Side-chain changes in a nanobody modelled against a DUF559 domain-containing protein

The starting design was a 124-residue nanobody whose three CDR loops lay against a largely helical face of its target, a DUF559 domain-containing protein from Parviterribacteraceae bacterium J379.

Target sequence (possibly one domain of the protein): MPAGAGIARLRQYTRRYAHLPMGRTKSDAEALGLAVLDGVGIRIPSVNIKVAGEEADYVWHDARWIVEIDSRRWHHPAEDARKTAVWEHAGWTVRRVLSDDVYDRPHRLLAAIPPHLHQ

Starting design: QVQLQESGGGLVQAGESLRLSCAASGGTSGIVLMGWFRQAPGKEREFVASITKSGITRYAMDFVKGRFTISRDNSKNTLYLQMNSLKPEDTAVYYCAALVLLEGGGLPVLELYWGQGTQVTVSS

Predicted structure:
Amino acid sequence: MPAGAGIARLRQYTRRYAHLPMGRTKSDAEALGLAVLDGVGIRIPSVNIKVAGEEADYVWHDARWIVEIDSRRWHHPAEDARKTAVWEHAGWTVRRVLSDDVYDRPHRLLAAIPPHLHQ
Amino acid sequence: QVQLQESGGGLVQAGESLRLSCAASGGTSGIVLMGWFRQAPGKEREFVASITKSGITRYAMDFVKGRFTISRDNSKNTLYLQMNSLKPEDTAVYYCAALVLLEGGGLPVLELYWGQGTQVTVSS
Repeated sequence: MPAGAGIARLRQYTRRYAHLPMGRTKSDAEALGLAVLDGVGIRIPSVNIKVAGEEADYVWHDARWIVEIDSRRWHHPAEDARKTAVWEHAGWTVRRVLSDDVYDRPHRLLAAIPPHLHQ
Repeated sequence: QVQLQESGGGLVQAGESLRLSCAASGGTSGIVLMGWFRQAPGKEREFVASITKSGITRYAMDFVKGRFTISRDNSKNTLYLQMNSLKPEDTAVYYCAALVLLEGGGLPVLELYWGQGTQVTVSS
């Protein structure tokens, strides 16, 4: 990109995403994910509840299914792996979606939910 | 394209109420989220409230909670903001926004659409 044109496009892009109906924090990405699921007719999950002693972002109890919305900047790989192991040992399916992908690639969220909910 | 038209703004006294409306038209089928933002003079546009297609609401900061109520009428494709007990610090241009999941032409993307805004002025 030309230097001057690149700066203008970056400002427009940043302003565009900075003014979403919620911000771009992890909790805002979680709320946006629920809106996307709701908008396409997917039964929304239970949110921010404990499963086997560990707090999970999205939970479909009947499907024994967890989706975690992970921040690239504030992830702890060893702790994430520990939590996943706890849930998987308890018989749960666990999927992880980057918070930025909820904004930029919502199809990744849609691919991570229990398959039978696609109707 | 989705088009948004706000109405219901005006000049009111502190303590009074206003009801803002936002009519959505055009390709509205993909709207997953609608919301209100406001921008006071010299400040950045700030989130006020949002509502999902099924009616799940979210409000910015505790200071608007309990005074403002967001709702929508899906049969009219219209979003509302009921603003009670208005204060001078609520003075701003209020903008309607809609977040649309566009599925045409490849992988789905989210696109944000804005109305032109409606002025709310609260005098003491």

All structures and outcomes were computed, not measured, with each effect judged by comparing predicted interfaces. Numbering runs sequentially along each chain, without an antibody scheme.

The binder's CDR1 and CDR2 sat on the target helix carrying A35, with K53 and S54 hydrogen-bonded to target D38 and R58 salt-bridged to target D28. CDR3 covered target L32, V36, P106 and H107 and reached the loop at L20 and P21, which framework F37 also touched. Each trial altered the current lead, initially this design, and was compared with it.

Trial 1 changed T to I at position 52 in CDR2, and L to E at position 107 and E to Y at position 111 in CDR3. T52 had rested on target A35 and L107 on target H107, while E111 had no steady contact. The variant ranked better and became the current lead. In a shifted pose, I52 touched target A35 and D38, E107 stayed on H107, and Y111 grazed R16. Extra nonpolar surface against the helix may have helped, although no change was isolated.

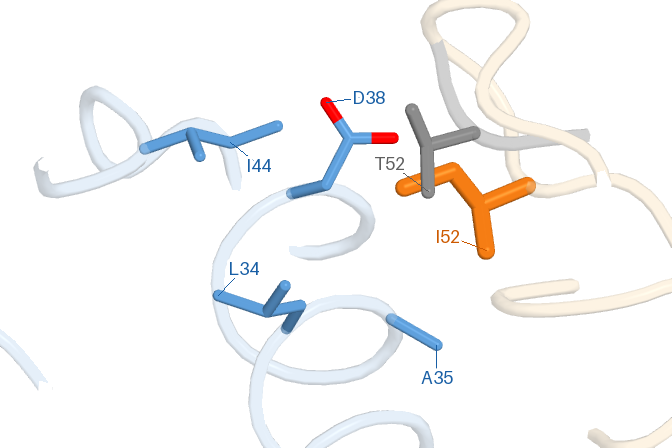
T to I at position 52 near target L34, A35, D38 and I44, with the old side chain gray, the new one orange and target residues blue. The close-ups each come from a single predicted structure, whose polar contacts are dashed; the text follows the consensus of the predictions, so the two can differ.

Trial 2 changed R to S at position 58 and L to H at position 112. R58 had paired with target D28 and touched A31, while L112 had skimmed target R16, H19 and L20. The predicted loss was large, and the changes were dropped. The model could not place the binder reliably, plausibly because serine cannot form the salt bridge.

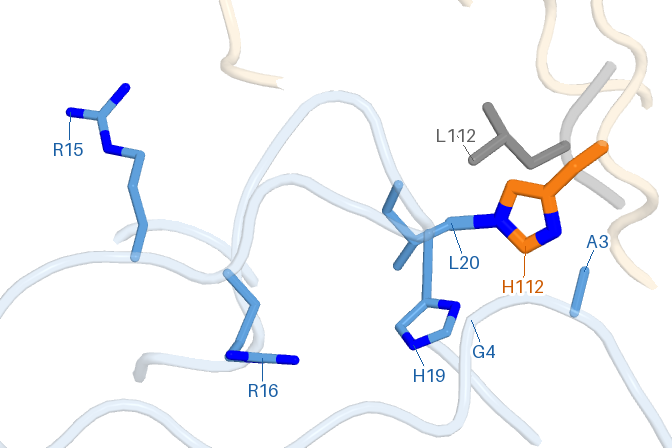
L to H at position 112, with target R15, R16, H19 and L20.

Trial 3 changed Y to E at position 111 and L to D at position 112, both in light contact around target R16. The pair was predicted to be tolerated, ranking about level with the current lead, which was kept. The pose moved, E111 brushed target R16, D112 met H19, and binder L33 reached target P21. This loosely engaged edge apparently accepted acidic side chains, perhaps helped by the nearby arginine.

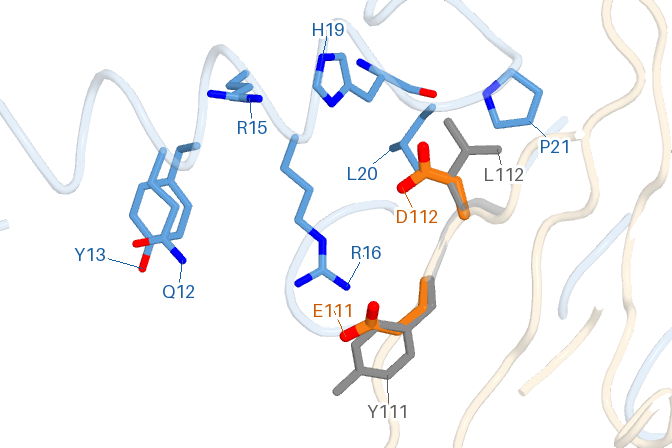
Y to E at position 111 and L to D at position 112, with target R15, R16, H19 and L20.

Trial 4 changed L to T at position 33 in CDR1 and I to L at position 56 in CDR2. L33 had lain against target A35, and I56 had only grazed target I44. The modelled interaction got weaker, and neither change was kept. After a shift in pose, T33 hardly reached target A35 and L56 brushed L34. Shorter, more polar threonine probably covered the alanine less well.

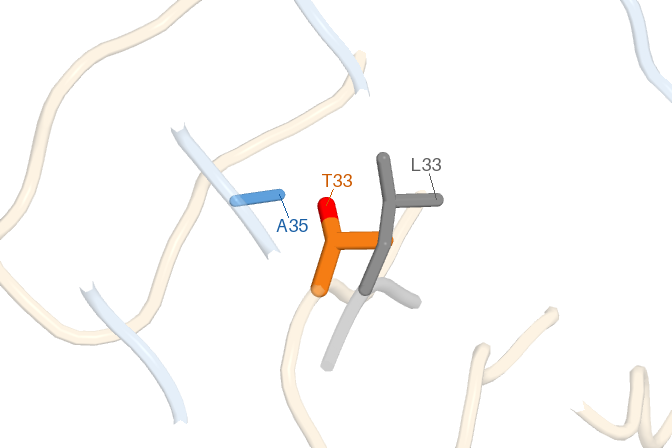
L to T at position 33, beside target A35.

Trial 5 changed K to R at position 53, whose backbone bonded to target D38, and L to F at position 101, which rested on target P106. By the model, the variant was far less likely to bind, and it was discarded. R53 kept its bond and added one to the backbone of target G39, while F101 touched target V40, P106 and L110. However, the pose moved and binder P108 left target H107, so the bulkier side chains may have displaced CDR3.

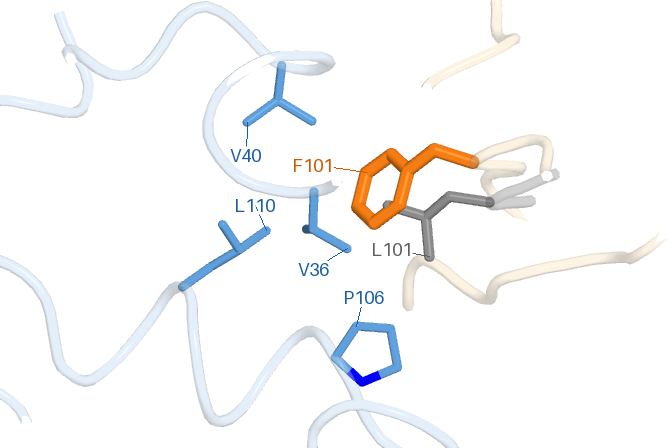
L to F at position 101, with target V36, V40, P106 and L110.

Trial 6 changed V to I at position 32 in CDR1 and P to L at position 108 in CDR3. V32 had covered target A35, V36 and G39, and P108 had touched target H107. The result was a predicted gain and became the current lead. Both replacements kept those partners, but the binder resettled. Its I56 gained target I44 and its L110 traded target V36 for Y103, while its L101 and E107 lost target P106 and H107, respectively. Larger aliphatic groups, or a loop freed from proline, may have improved the fit.

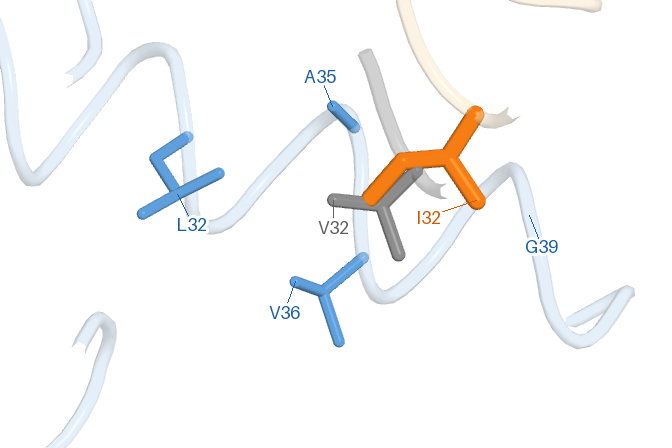
V to I at position 32, with target L32, A35, V36 and G39.

Trial 7 changed S to I at position 50 in CDR2 and Y to N at position 111. S50 had no steady partner, and Y111 now lay on target I7. The variant ranked far worse and was set aside. In the altered pose, I50 scarcely met target M22 and N111 held no stable contact. Lost ring packing or added bulk at position 50 could have been responsible.

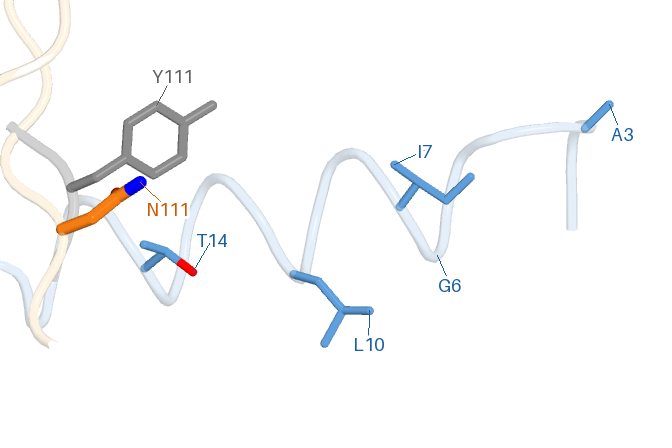
Y to N at position 111, with target I7, L10 and T14.

Trial 8 changed S to R at position 50, which lacked a target contact, and L to Y at position 112, which lay against target L10 and M22. The pair was predicted to be severely damaging and was not retained. R50 reached target M22 and Y112 moved to L20, but binder R58 lost target D28 and A31, and binder I56 lost target I44. A large residue at position 50 may have pushed CDR2 out of place.

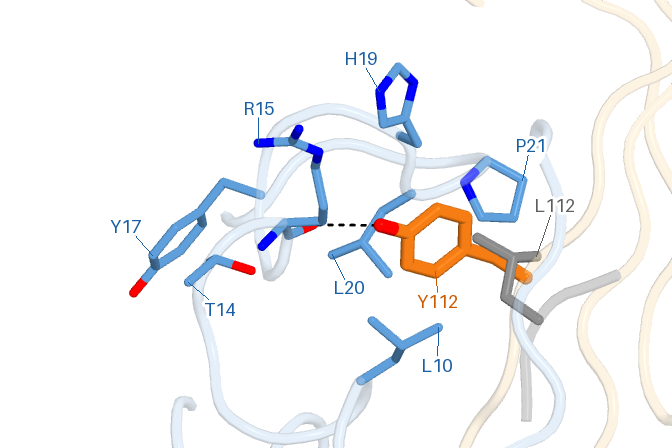
L to Y at position 112, with target L10, Y17, L20 and P21.

Trial 9 changed L to G at position 33, L to M at position 99 and L to F at position 110. These leucines had, respectively, rested on target A35, grazed target L32, and contacted target L32 and Y103. The modelled interaction got much weaker, leaving the current lead in place. No dependable pose emerged. Glycine removed the side chain covering A35, but the other changes could also have contributed.

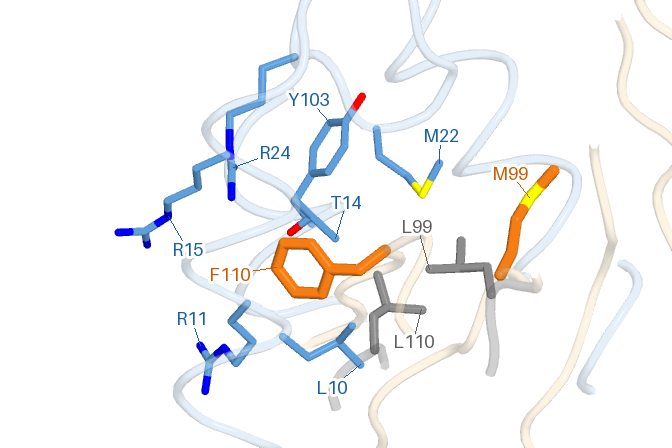
L to M at position 99 and L to F at position 110, laid onto the earlier design's pose, with target R15, M22, R24 and Y103.

Trial 10 changed L to P at position 99, at the fringe of target L32, and L to F at position 110, against target L32 and Y103. The variant ranked far worse and was dropped. Its placement was again uncertain. Proline may have distorted the base of CDR3, although F110, shared with trial 9, was also a possible cause.

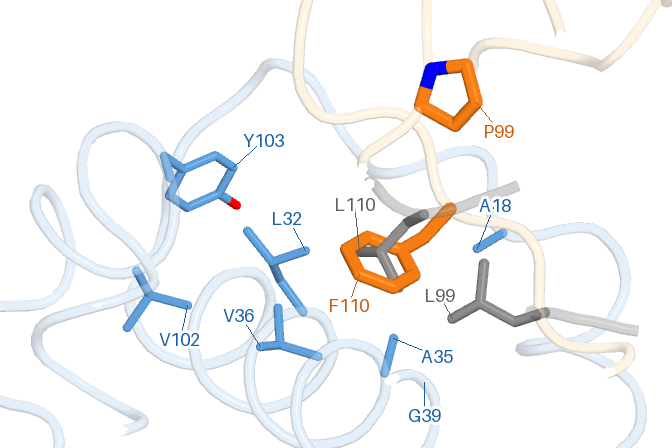
L to P at position 99 and L to F at position 110, with target L32, V36, V102 and Y103.

Trial 11 changed L to K at position 110 and Y to F at position 111, which had touched target L32 and Y103, and target I7, respectively. A predicted loss followed, and the current lead stood. With the pose shifted, K110 stayed on target L32 and bonded to the backbone of Y103, while F111 found no steady partner. That bond may not have repaid the cost of placing a charge in a nonpolar patch.

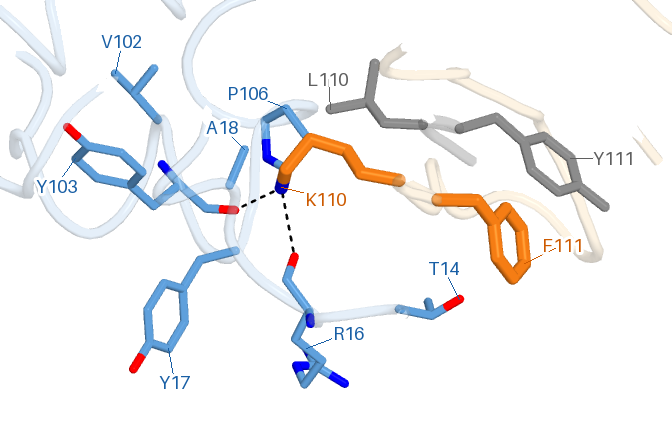
L to K at position 110 and Y to F at position 111, with target Y17, V102, Y103 and P106.

Trial 12 changed L to Y at position 110 and L to F at position 112. The first leucine had contacted target L32 and Y103, and the second target L10 and M22. The pair was predicted to be advantageous and became the current lead. Y110 spread across target L32, V36, Y103 and P106 and bonded to the backbone of V102, while F112 settled on L20. As the pose adjusted, binder I52 gained target L34 and binder L101 gained target V36. Tyrosine probably suited this site by combining a broad ring with a hydroxyl able to bond the backbone.

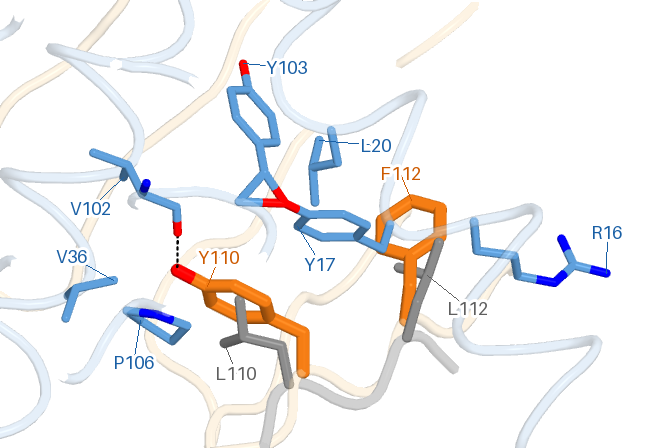
L to Y at position 110 and L to F at position 112, with target L20, V36, V102, Y103 and P106.

Trial 13 changed K to R at position 53, bonded through its backbone to target D38, and Y to L at position 110, which spanned the patch around target V102. The variant was less likely to bind, by the model, and was not kept. R53 again added a bond to target G39, but L110 lacked the tyrosine's V36 contact and V102 bond. The pose also shifted, loosening packing on target D28, L34 and V36. This was consistent with a role for tyrosine, though R53 confounded the comparison.

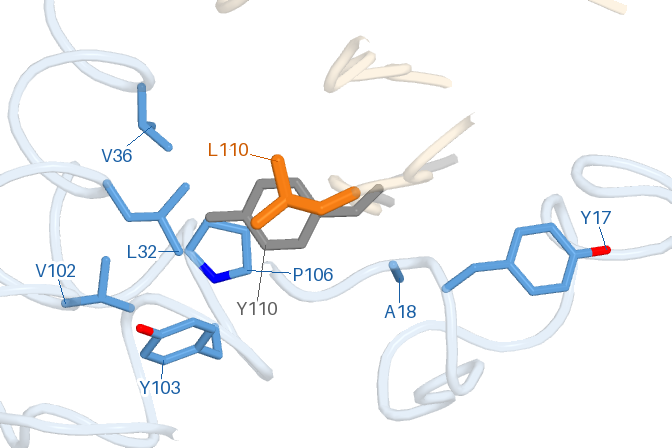
Y to L at position 110, with target L32, V36, V102, Y103 and P106.

Trial 14 changed K to R at position 53, G to V at position 104 and Y to L at position 110. K53 and Y110 had the partners just described, and G104 in CDR3 had none. The modelled interaction got weaker, and the changes were discarded. R53 and L110 behaved as in trial 13, and V104 made no steady contact. Binder L99 gained target L32, but binder R58 lost its salt bridge. Valine evidently did not offset the other two changes.

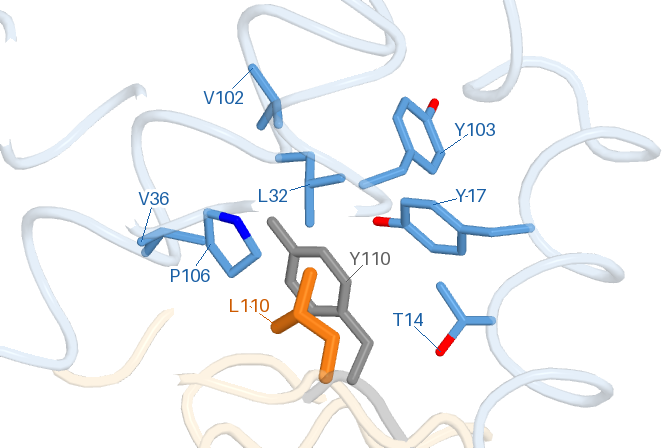
Y to L at position 110, with target Y17, L32, V36, V102 and Y103.

Trial 15 changed I to L at position 32, I to S at position 52 and F to L at position 112. I32 had covered target A35, V36 and G39, I52 had covered target L34, A35 and D38, and F112 had touched target L20. The predicted loss was large, and the current lead remained. In a new pose, positions 32 and 52 both left target A35, S52 bonded to D38, and L112 moved to Y17. New polar contacts, including one from binder K53 to target G39, apparently could not replace nonpolar packing on the helix.

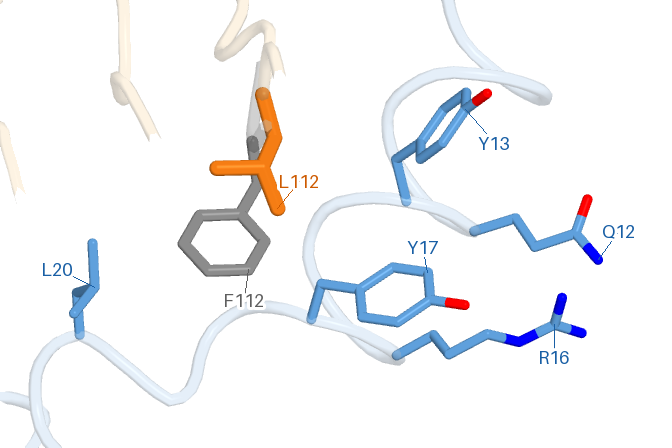
F to L at position 112, with target R16, Y17 and L20.

Trial 16 changed S to H at position 54, Y to N at position 110 and F to Y at position 112. S54 had bonded to target D38, Y110 had filled the patch around target V102, and F112 had rested on target L20. The variant ranked far worse and was dropped. The pose moved, and H54 touched target D38 and I44 but bonded to D38 only through its backbone. N110 bonded to the backbone of target V102 and Y103 but left L32 and V36, while Y112 touched target T14, L20 and Y103. Losing the serine's bond and the ring at position 110 probably outweighed the additions.

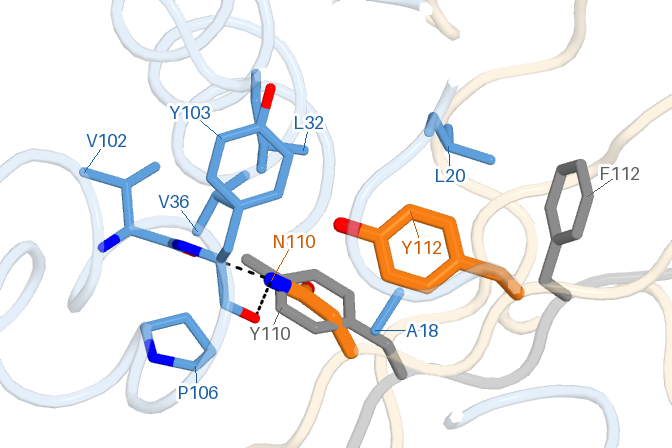
Y to N at position 110 and F to Y at position 112, with target L20, L32, V36, V102 and Y103.

The best design overall came from trial 12. It carried I32, I52, E107, L108, Y110, Y111 and F112, ranked far better than the start, and had a confidently predicted interface.

Final design: QVQLQESGGGLVQAGESLRLSCAASGGTSGIILMGWFRQAPGKEREFVASIIKSGITRYAMDFVKGRFTISRDNSKNTLYLQMNSLKPEDTAVYYCAALVLLEGGGELVYYFYWGQGTQVTVSS

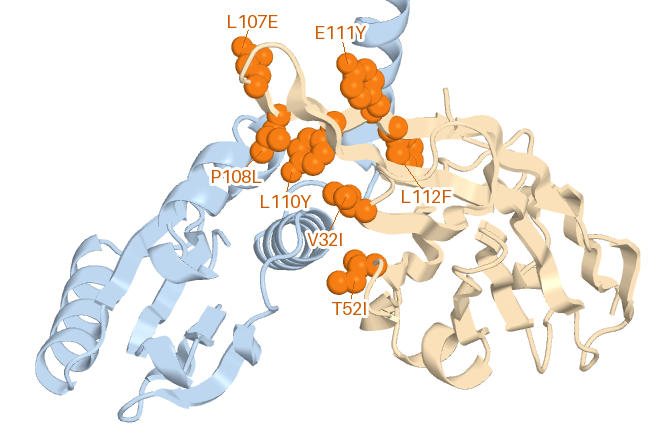
The final complex, with the target pale blue, the binder pale orange and side chains that differ from the start as orange spheres.

Because changes were always made together, single-position preferences remained inferences. The predictions favored aliphatic cover for the target helix around A35, supplied by binder I32, L33 and I52, with I56 on neighboring target I44. Polar anchors flanked this patch: binder R58 at target S27 and D28, and the K53 backbone and small, hydrogen-bonding S54 at target D38. In CDR3, they favored tyrosine at position 110, to cover nonpolar surface while bonding the backbone of target V102. They also favored leucine at position 101 on target V36 and at position 108 on target P106, H107 and L110. Binder Y111 bonded to target R9 and binder F112 lay on target L20, although these positions had changed partners often and once tolerated acidic residues.

The predictions argued against removing R58, shrinking positions 33 or 52, enlarging positions 50, 53, 54 or 101, and replacing L99 or Y110. Above all, they disfavored gaining hydrogen bonds at the expense of nonpolar packing.